Client: The target is the HAD-superfamily subfamily IIA hydrolase, TIGR01457, from Actinomycetota: MEASFFSGHDALLCDLDGVVYAGAGAIAGAVETLHELTERGVPVAFVTNNASRSPQSVAEHLAELGITATAEQIFGAAAAGVRLLQGMELPPGSAVLVIGSDYLRGLVSEAGFRVVSRADEQPAAVIQGFDPSVGWADLAQAAYAIQAGAVWVATNTDLTIPRAEGIAPGNGSLVQAVSQATGVIPPAAGKPQPLLFQWAAEQLGAQRPLVVGDRLDTDILGGNRAGFTTALVLTGVDSRESAAAVPQDQRPQVIVQSLDELLGERS

The starting minibinder is: NLIRKFEEIVEELEQFDDPELKRMLRGYKPRHQRYKRKFRRLREEGGDPEEAEDLMMRFRAFFKEFLMNIAIFLEERRQ

In silico complex, binder last:
């Protein structure tokens, strides 16, 4: 017997910002919905393009909001980027030039690679994720390594990232800077590519997961690309109006006002 | 022979009149040429088996990246 919810789906693949929380607080109905799914035995994974925070840090943040989650439920772009890198089947112990956070460097080292910071160390690959410490010199080293033959992986390609001071350039904008120098575009692990959703579903053993998000161009597009049912919540960035105006591959199968509507059959 | 396969794929793709595809191919050609020169140098200088295997693995990873990006590009055009 399989646990299920909303039209027979057997797992929830859930975005964070604009779905579970907004700013400092949980979105109305999110805590109750997630607890109810747990009581039904329906697995939940949290899928985020953030490449700088550990799953433990994300789980602790959720706990502060009253949301019970474990690190194993958090699927982020940094780990997905390393998973994509491992799929390249580089020579064992290869040098990898890491552009990004200490968290990303740790994941690369734990995967058995040698972390380097300069192209003259002849890395077999460049992995690029967001971190406020990334500067022009780092991007130049990435460009030199790529031009010398290194493969290139991005954790995600979000063009912007909200900060306390305002909207800042995201990892994708810095990836574009390197693309201009190299003439190529990297494969990326994060949404809207399907990898994060496919990986999360695999880990949960889900056969018919439901993807929930607030952004058509990342969550819905990524879930559709993964071949999963997608639901747009109206608690975040996108709206019914924007959903009506987008290409077919960004159209959700379902639109709900908030996460708690998924506990019903379709209101 | 993956070096030859790369060249055949590029030749076939250059038949399309797509500016973004052509830009992508221009980005990959210099990296491919560097691998060709490295293989030639290794063969001529008699490099050891470990160097040859390392170079081949790096080239296979490069080729995999190339194919992934081509596949993504073509899929986006289909939609």
């Amino acid at each position: 017997m399989e646990a299920s919810f909303f039209s027979g789906h057997d797992a929830l693949l859930c975005d964070l910002d604009g779905v579970v929380y907004a700013g400092a607080g949980a979105i109305a109905g999110a805590v109750e919905t997630l607890h109810e799914l747990t009581e039904r035995g329906v697995p939940v994974a949290f899928v985020t393009n953030n490449a700088s925070r550990s799953p433990q840090s994300v789980a602790e943040h959720l706990a502060e909001l009253g949301i019970t989650a474990t690190a194993e439920q958090i699927f982020g772009a940094a780990a997905a980027g390393v998973r994509l890198l491992q799929g390249m089947e580089l020579p064992p112990g290869s040098a990898v030039l890491v552009i990004g956070s200490d968290y990303l460097r740790g994941l690369v080292s734990e995967a058995g690679f040698r972390v380097v910071s300069r192209a003259d160390e002849q890395p077999a690959a460049v992995i690029q994720g967001f971190d406020p410490s990334v500067g022009w010199a780092d991007l130049a080293q990435a460009a030199y390594a790529i031009q010398a033959g290194a493969v290139w992986v991005a954790t995600n390609t979000d063009l912007t990232i909200p900060r306390a001071e305002g909207i800042a350039p995201g990892n994708g904008s810095l990836v574009q800077a390197v693309s201009q120098a190299t003439g190529v575009i990297p494969p990326a692990a994060g949404k809207p590519q399907p990898l994060l959703f496919q990986w999360a579903a695999e880990q949960l053993g889900a056969q018919r997961p439901l993807v929930v998000g607030d952004r058509l161009d990342t969550d819905i597009l990524g879930g559709n690309r993964a071949g999963f049912t997608t639901a747009l919540v109206l608690t975040g960035v996108d709206s019914r109006e924007s959903a009506a105006a987008v290409p077919q591959d960004q159209r959700p199968q379902v639109i709900v006002q908030s996460l708690d509507e998924l506990l019903g059959e379709r209101s | 022979n993956l070096i030859r396969k790369f060249e055949e794929i590029v030749e076939e793709l250059e038949q399309f009149d797509d500016p973004e595809l052509k830009r992508m191919l221009r980005g990959y050609k210099p990296r491919h040429q560097r691998y060709k020169r490295k293989f030639r140098r290794l063969r001529e200088e008699g490099g050891d088996p470990e160097e040859a295997e390392d170079l081949m693995m790096r080239f296979r990873a490069f080729f995999k990246e190339f194919l992934m990006n081509i596949a993504i590009f073509l899929e986006e055009r289909r939609q």

Consultant: Every structure and binding effect we discuss comes from a prediction, not from a laboratory test.

Client: The first trial puts valine in place of Arg34, on the binder's second helix. The arginine hydrogen-bonds to the target's Gln147 backbone and rests on Ala148. Which direction does binding move?

Consultant: Upward, in the prediction. Valine keeps the Ala148 contact without the hydrogen bond, so a compact nonpolar group seems sufficient here. This becomes the template, the best design so far, on which the next mutation is made.

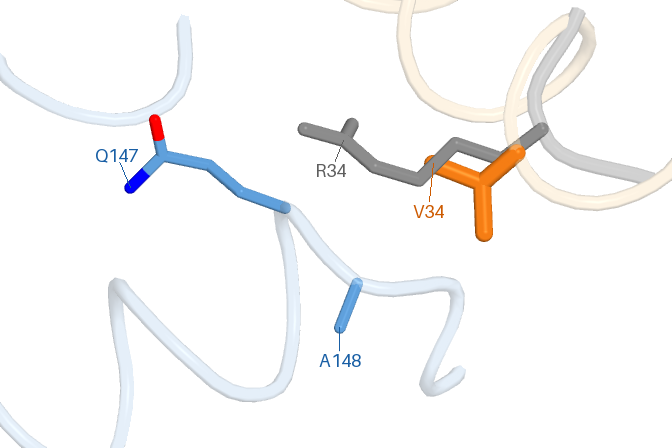
Valine (orange) in place of Arg34 (gray), with target Gln147 and Ala148 in blue. In every panel, a dashed line is a polar contact in that particular model; the discussion ignores those that don't recur across predictions.

Client: Glu65, on the binder's third helix, touches target Val151 and hydrogen-bonds to the Trp152 backbone. Does histidine in place of Glu65 impair binding?

Consultant: Yes, predicted binding is severely impaired, and the binder cannot be placed reliably. A flexible, negatively charged side chain may suit that backbone better than a mostly neutral ring. The template stays.

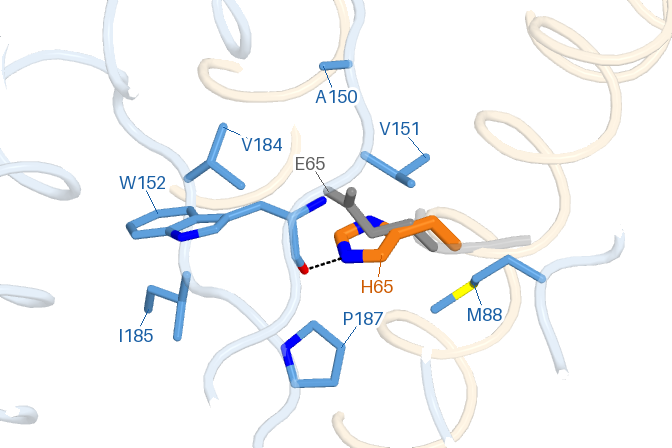
Histidine in place of Glu65, near target Val151, Trp152 and Pro187.

Client: Binder Lys38, on the second helix, only grazes target Ala148. Does arginine in place of Lys38 strengthen or weaken the complex?

Consultant: It does neither, as modelled. Arginine is also positive and also just brushes Ala148, which probably explains the indifference. Lysine stays.

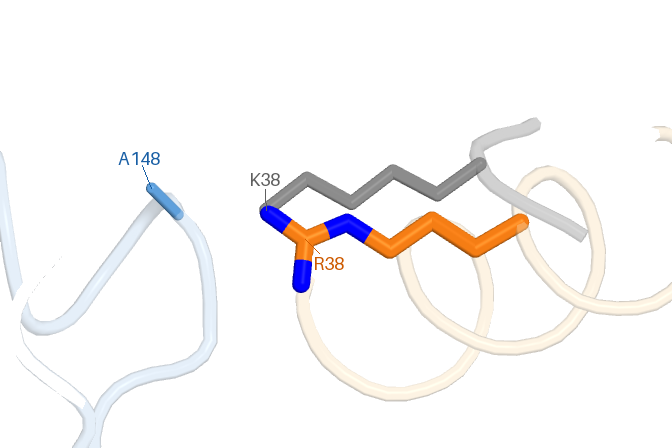
Arginine in place of Lys38, beside target Ala148.

Client: Next come serine in place of Tyr35 and histidine in place of Glu65. The tyrosine, on the second helix, lies against target Gly149 and hydrogen-bonds to its backbone; the glutamate meets Val151 and Trp152. I'm curious whether the target is held more firmly than by the template.

Consultant: No, far less firmly, according to the prediction, and no dependable arrangement emerges. Histidine alone was already damaging, so serine's share is unknown. Neither is kept.

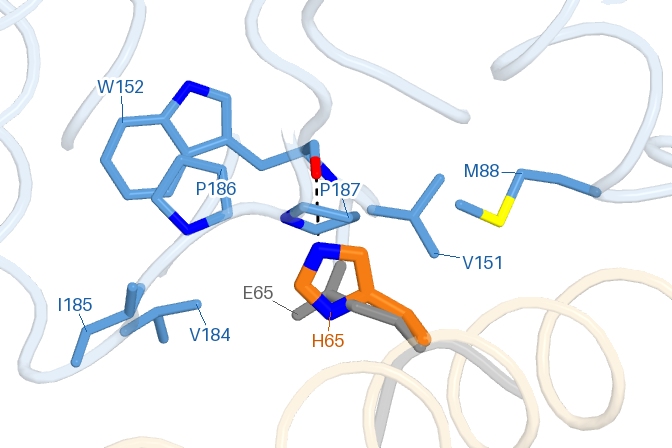
Histidine in place of Glu65, among target Met88, Val151 and Trp152.

Client: On the binder's third helix, Lys64 hydrogen-bonds to the target's Gly87 backbone, touches Met88 and forms a salt bridge with Glu89. Binder Asn69 hydrogen-bonds to the target's Ile185 backbone. Where does binding go with arginine in place of Lys64 and aspartate in place of Asn69?

Consultant: Sharply downward, as computed. The binder sits differently, and neither new residue keeps a lasting contact. Arginine's broader tip or aspartate's added charge could be responsible, but this trial cannot separate them. The template stands.

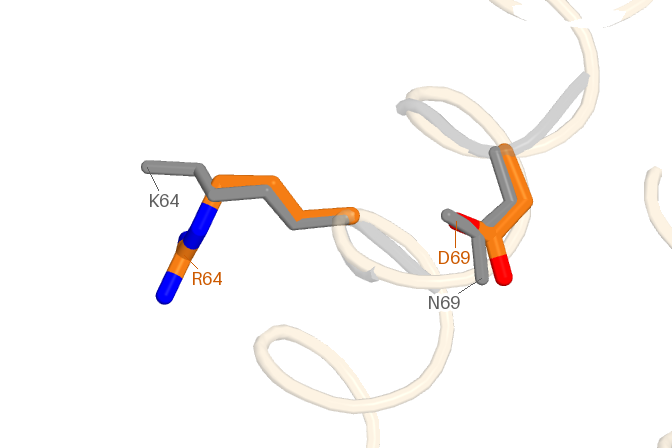
Arginine in place of Lys64 and aspartate in place of Asn69, with the old binder laid onto the new pose.

Client: Binder Ala61, on the third helix, sits against target Leu90. Does glutamine in place of Ala61 impair binding?

Consultant: Yes, the expected loss is large, with no trustworthy placement of the binder. A longer, polar side chain probably fits poorly against this nonpolar patch. Alanine stays.

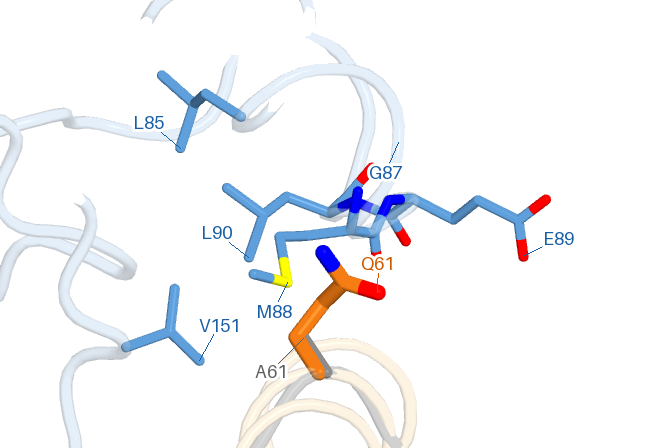
Glutamine in place of Ala61, laid onto the earlier pose near target Met88, Leu90 and Val151.

Client: Also on that helix, Met56 has no stable target contact, while Phe62 skims target Gly149 and Val151. Do glutamate in place of Met56 and leucine in place of Phe62 strengthen or weaken the complex?

Consultant: They are predicted to strengthen it, and both enter the template. Leucine settles against Val151, while the glutamate remains out of contact. A branched aliphatic group may fit that valine better than a flat ring, though neither mutation is tested alone.

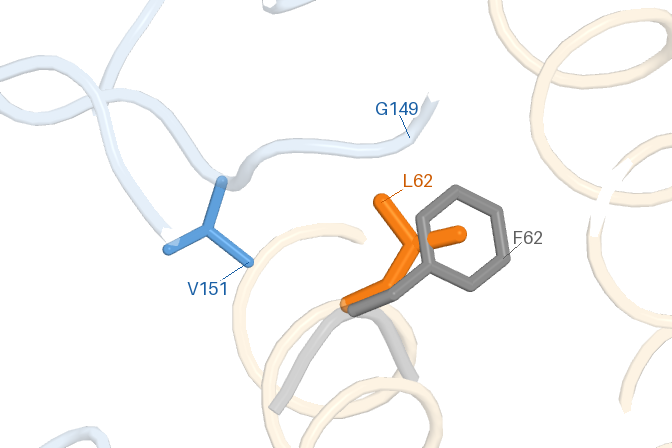
Leucine in place of Phe62, beside target Gly149 and Val151.

Client: Now take leucine in place of Phe59, a third-helix residue without a regular target partner, and histidine in place of Glu65, which meets target Val151, Trp152 and Pro187. Is the target bound more firmly?

Consultant: No, much less firmly in the model, so both are dropped. Leucine makes no lasting contact. Histidine keeps the Trp152 backbone bond and packs against all those partners, while binder Asn69 and Ile72 gain packing on target Ile185 and Pro187, respectively. These contacts don't explain the loss.

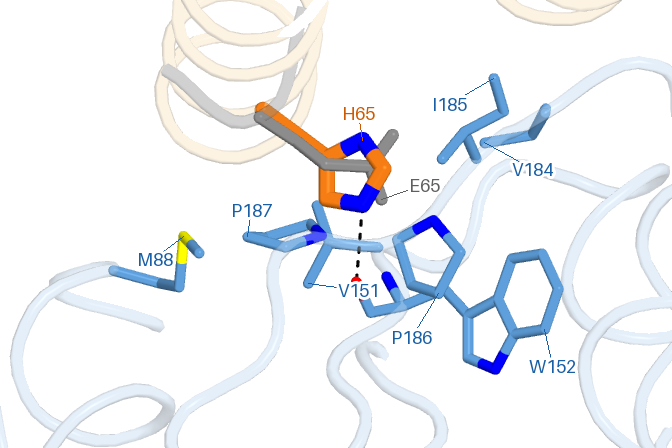
Histidine in place of Glu65, with target Val151, Trp152, Ile185 and Pro187.

Client: Binder Lys38 now lacks a steady contact, and Glu65 has the partners just named. Which way does binding move with arginine in place of Lys38 plus histidine in place of Glu65?

Consultant: Steeply downward, by prediction, leaving the template unchanged. Arginine grazes target Ala148, and histidine retains the backbone bond while also reaching target Met88. Binder Val34 loses target Ala148, and binder Lys64 loses Met88. The earlier single mutations point to histidine, suggesting that this hydrogen bond alone cannot substitute for glutamate.

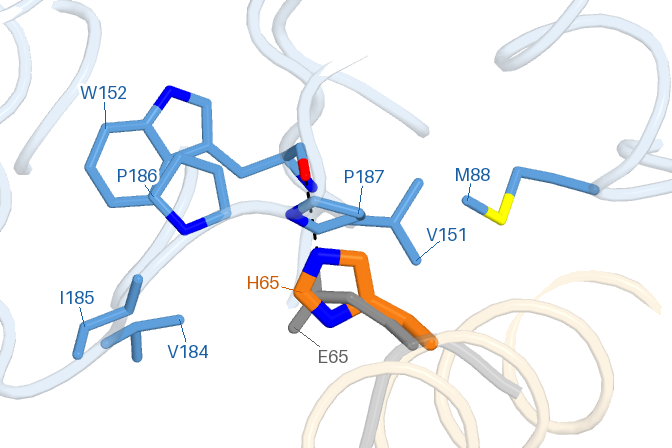
Histidine in place of Glu65, surrounded by target Met88, Val151, Trp152 and Pro187.

Client: Binder Asp54, early in the third helix, rests on target Pro91, and binder Asn69 bonds to the target's Ile185 backbone. Do threonine in place of Asp54 and serine in place of Asn69 impair binding?

Consultant: No, they improve predicted binding, and both join the template. Both contacts survive. Binder Ala61 gains packing on target Leu90, while binder Arg58 loses a hydrogen bond to the target's Gln122 backbone. Threonine may suit the nonpolar proline better, and serine offers a compact hydrogen-bonding group, but the credit belongs to the pair.

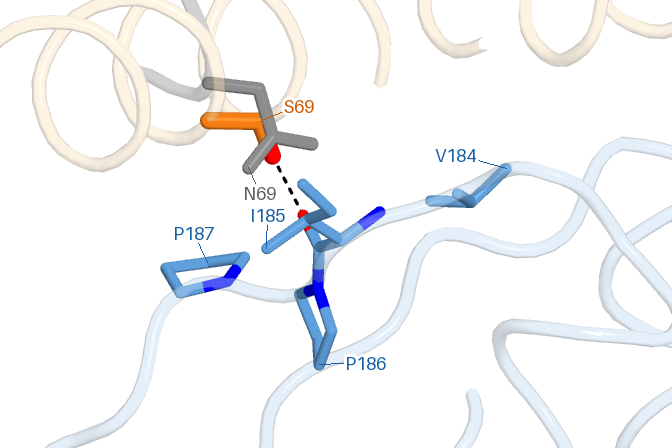
Serine in place of Asn69, near target Val184, Ile185 and Pro186.

Client: Arg58, on the binder's third helix, lies against target Pro91 and Ala124 and hydrogen-bonds to the Pro123 backbone. Binder Ser69 bonds to target Ile185. Do alanine in place of Arg58 and lysine in place of Ser69 strengthen or weaken the complex?

Consultant: They weaken the modelled complex greatly and are discarded. Alanine hardly reaches Pro91. Lysine keeps the backbone bond and spreads over target Ile185, Pro186 and Pro187, but binder Tyr28 and Met68 lose target Val184 and Met88, respectively. Losing arginine's reach may outweigh the new packing, or lysine may unsettle its neighbours.

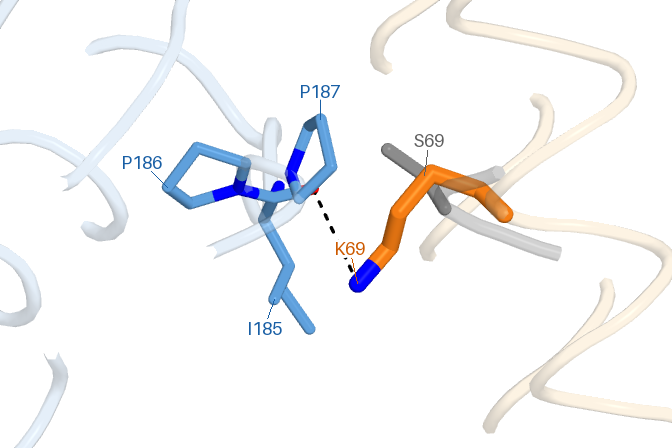
Lysine in place of Ser69, alongside target Ile185, Pro186 and Pro187.

Client: Binder Arg31, on the second helix, hydrogen-bonds to the target backbone at Ile146 and Ala150 and touches Ile146, Gln147 and Val184. Binder Arg58 still meets target Pro91, Pro123 and Ala124. I'd appreciate your insight on whether isoleucine in place of Arg31 and leucine in place of Arg58 hold the target more firmly.

Consultant: No, the computed hold is far weaker, with no reliable bound arrangement. Neither replacement side chain can donate hydrogen bonds to backbone carbonyls, a plausible cause, although their separate effects are unknown. Both arginines stay.

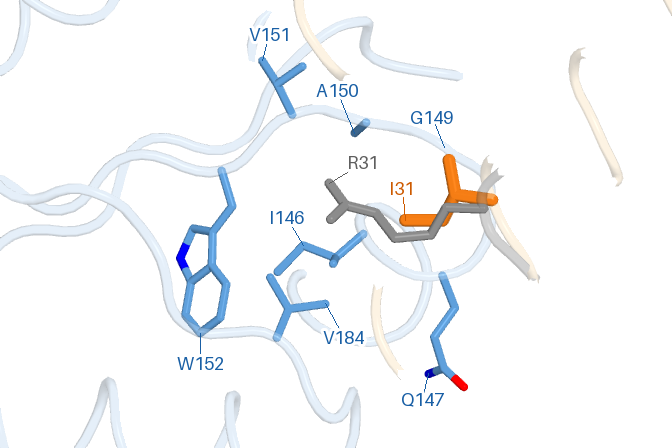
Isoleucine in place of Arg31, laid onto the earlier pose near target Ile146, Gln147 and Ala150.

Client: On the binder's second helix, Gly27 lightly brushes target Thr182, Gly183 and Val184, while Tyr35 packs and hydrogen-bonds at target Gly149. Which direction does binding take with serine in place of Gly27 and histidine in place of Tyr35?

Consultant: Far downward in the prediction, so the template holds. Serine presses on Gly183, and histidine touches Gly149 without the hydrogen bond. Histidine's shorter reach or crowding by serine might account for it.

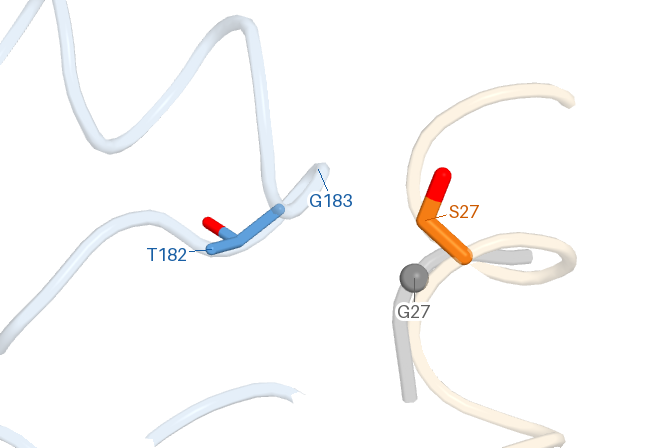
Serine in place of Gly27, next to target Thr182 and Gly183.

Client: Binder Glu65 now touches target Met88, Val151 and Pro187 and bonds to Trp152. Ile72, further along the same binder helix, also touches Pro187. Do proline in place of Glu65 and asparagine in place of Ile72 impair binding?

Consultant: Yes, predicted binding suffers heavily, and the binder's position is uncertain. Proline removes the carboxylate and may distort the helix, while asparagine makes a nonpolar contact site polar. Either could matter, and neither is kept.

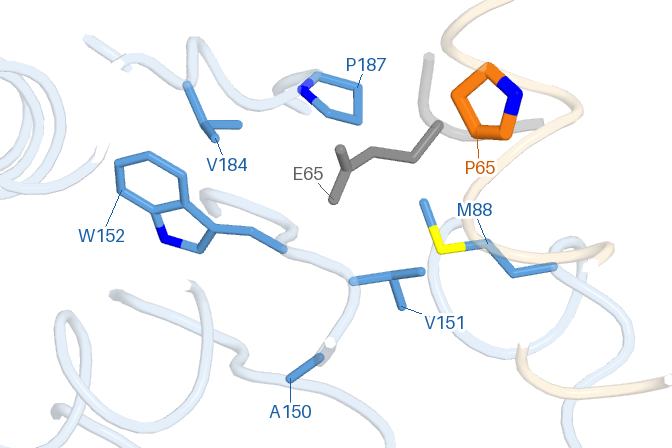
Proline in place of Glu65, near target Met88, Val151 and Trp152.

Client: Binder Lys64 engages target Gly87, Met88 and Glu89, and binder Ile72 rests on target Pro187. Do serine in place of Lys64 and leucine in place of Ile72 strengthen or weaken the complex?

Consultant: They weaken it, as modelled. Neither replacement maintains a contact, and binder Ala61 loses Met88, although binder Arg58 regains its bond to target Gln122. The missing salt bridge and packing plausibly both contribute. The template is unchanged.

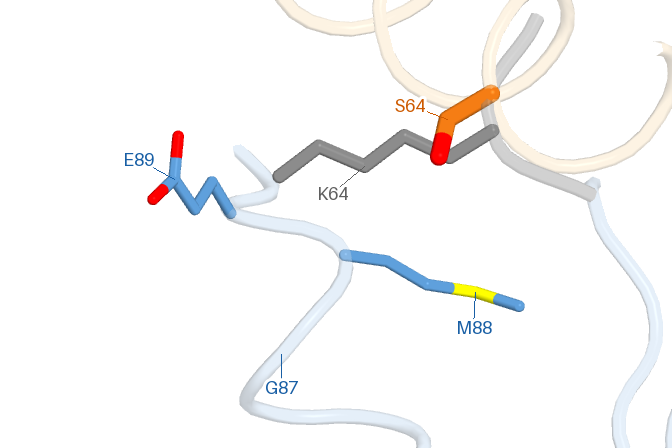
Serine in place of Lys64, with target Gly87, Met88 and Glu89.

Client: Ile9, on the binder's first helix, has no persistent target contact, whereas Tyr35 lies on target Gly149 and bonds to its backbone. Is the target held more firmly with leucine in place of Ile9 and glutamine in place of Tyr35?

Consultant: No, less firmly by prediction, so neither carries forward. Leucine stays out of contact, and glutamine only skims target Ala148 and Gly149. Binder Val34 loses Ala148, while binder Tyr28 and Ser69 gain interactions with target Ile185. Losing tyrosine's ring and hydroxyl seems the likelier cause, though it isn't isolated.

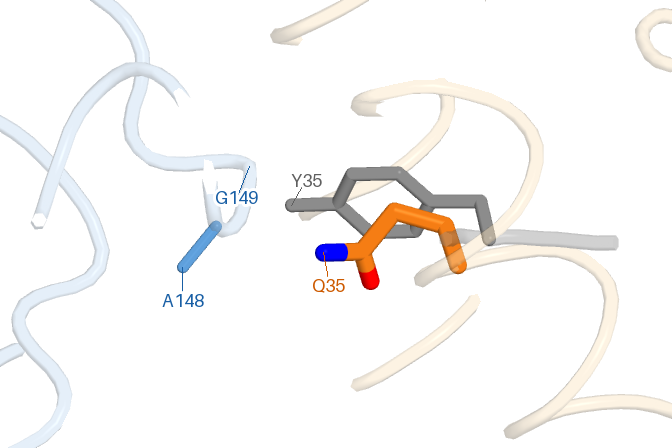
Glutamine in place of Tyr35, beside target Ala148 and Gly149.

Client: Which design comes out best overall?

Consultant: The one with valine in place of Arg34, threonine in place of Asp54, glutamate in place of Met56, leucine in place of Phe62 and serine in place of Asn69. Its predicted binding is far better than the starting design's, and its interface is modelled with confidence: NLIRKFEEIVEELEQFDDPELKRMLRGYKPRHQVYKRKFRRLREEGGDPEEAETLEMRFRALFKEFLMSIAIFLEERRQ

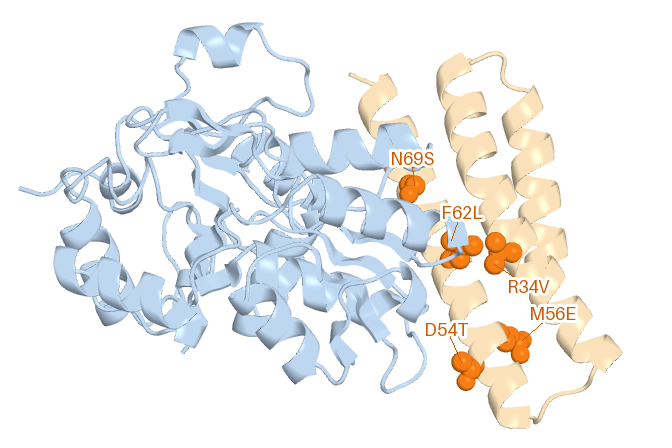
The whole final complex, with the target pale blue, the binder pale orange and side chains that differ from the start as orange spheres.

Client: What does this target want from a binder?

Consultant: The predictions favor side chains that hydrogen-bond to its backbone: binder Arg31, Tyr35, Arg58, Lys64, Glu65 and Ser69, with the lysine also pairing with target Glu89. The evidence is most direct for Glu65, since the others change only in pairs.

Around these, they favor small or aliphatic binder residues on nonpolar target surfaces: Val34 on Ala148, Thr54 on Pro91, Ala61 on Met88 and Leu90, Leu62 on Val151, and Ile72 on Pro187. Binder Tyr28 and Met68 add packing but are never varied.

In the binder, they disfavor histidine at 65 and glutamine at 61. Paired mutations also caution against proline at 65, nonpolar replacements for Arg31 and Arg58, and shorter side chains at 35 or 64. Extra contacts alone do not ensure better predicted binding.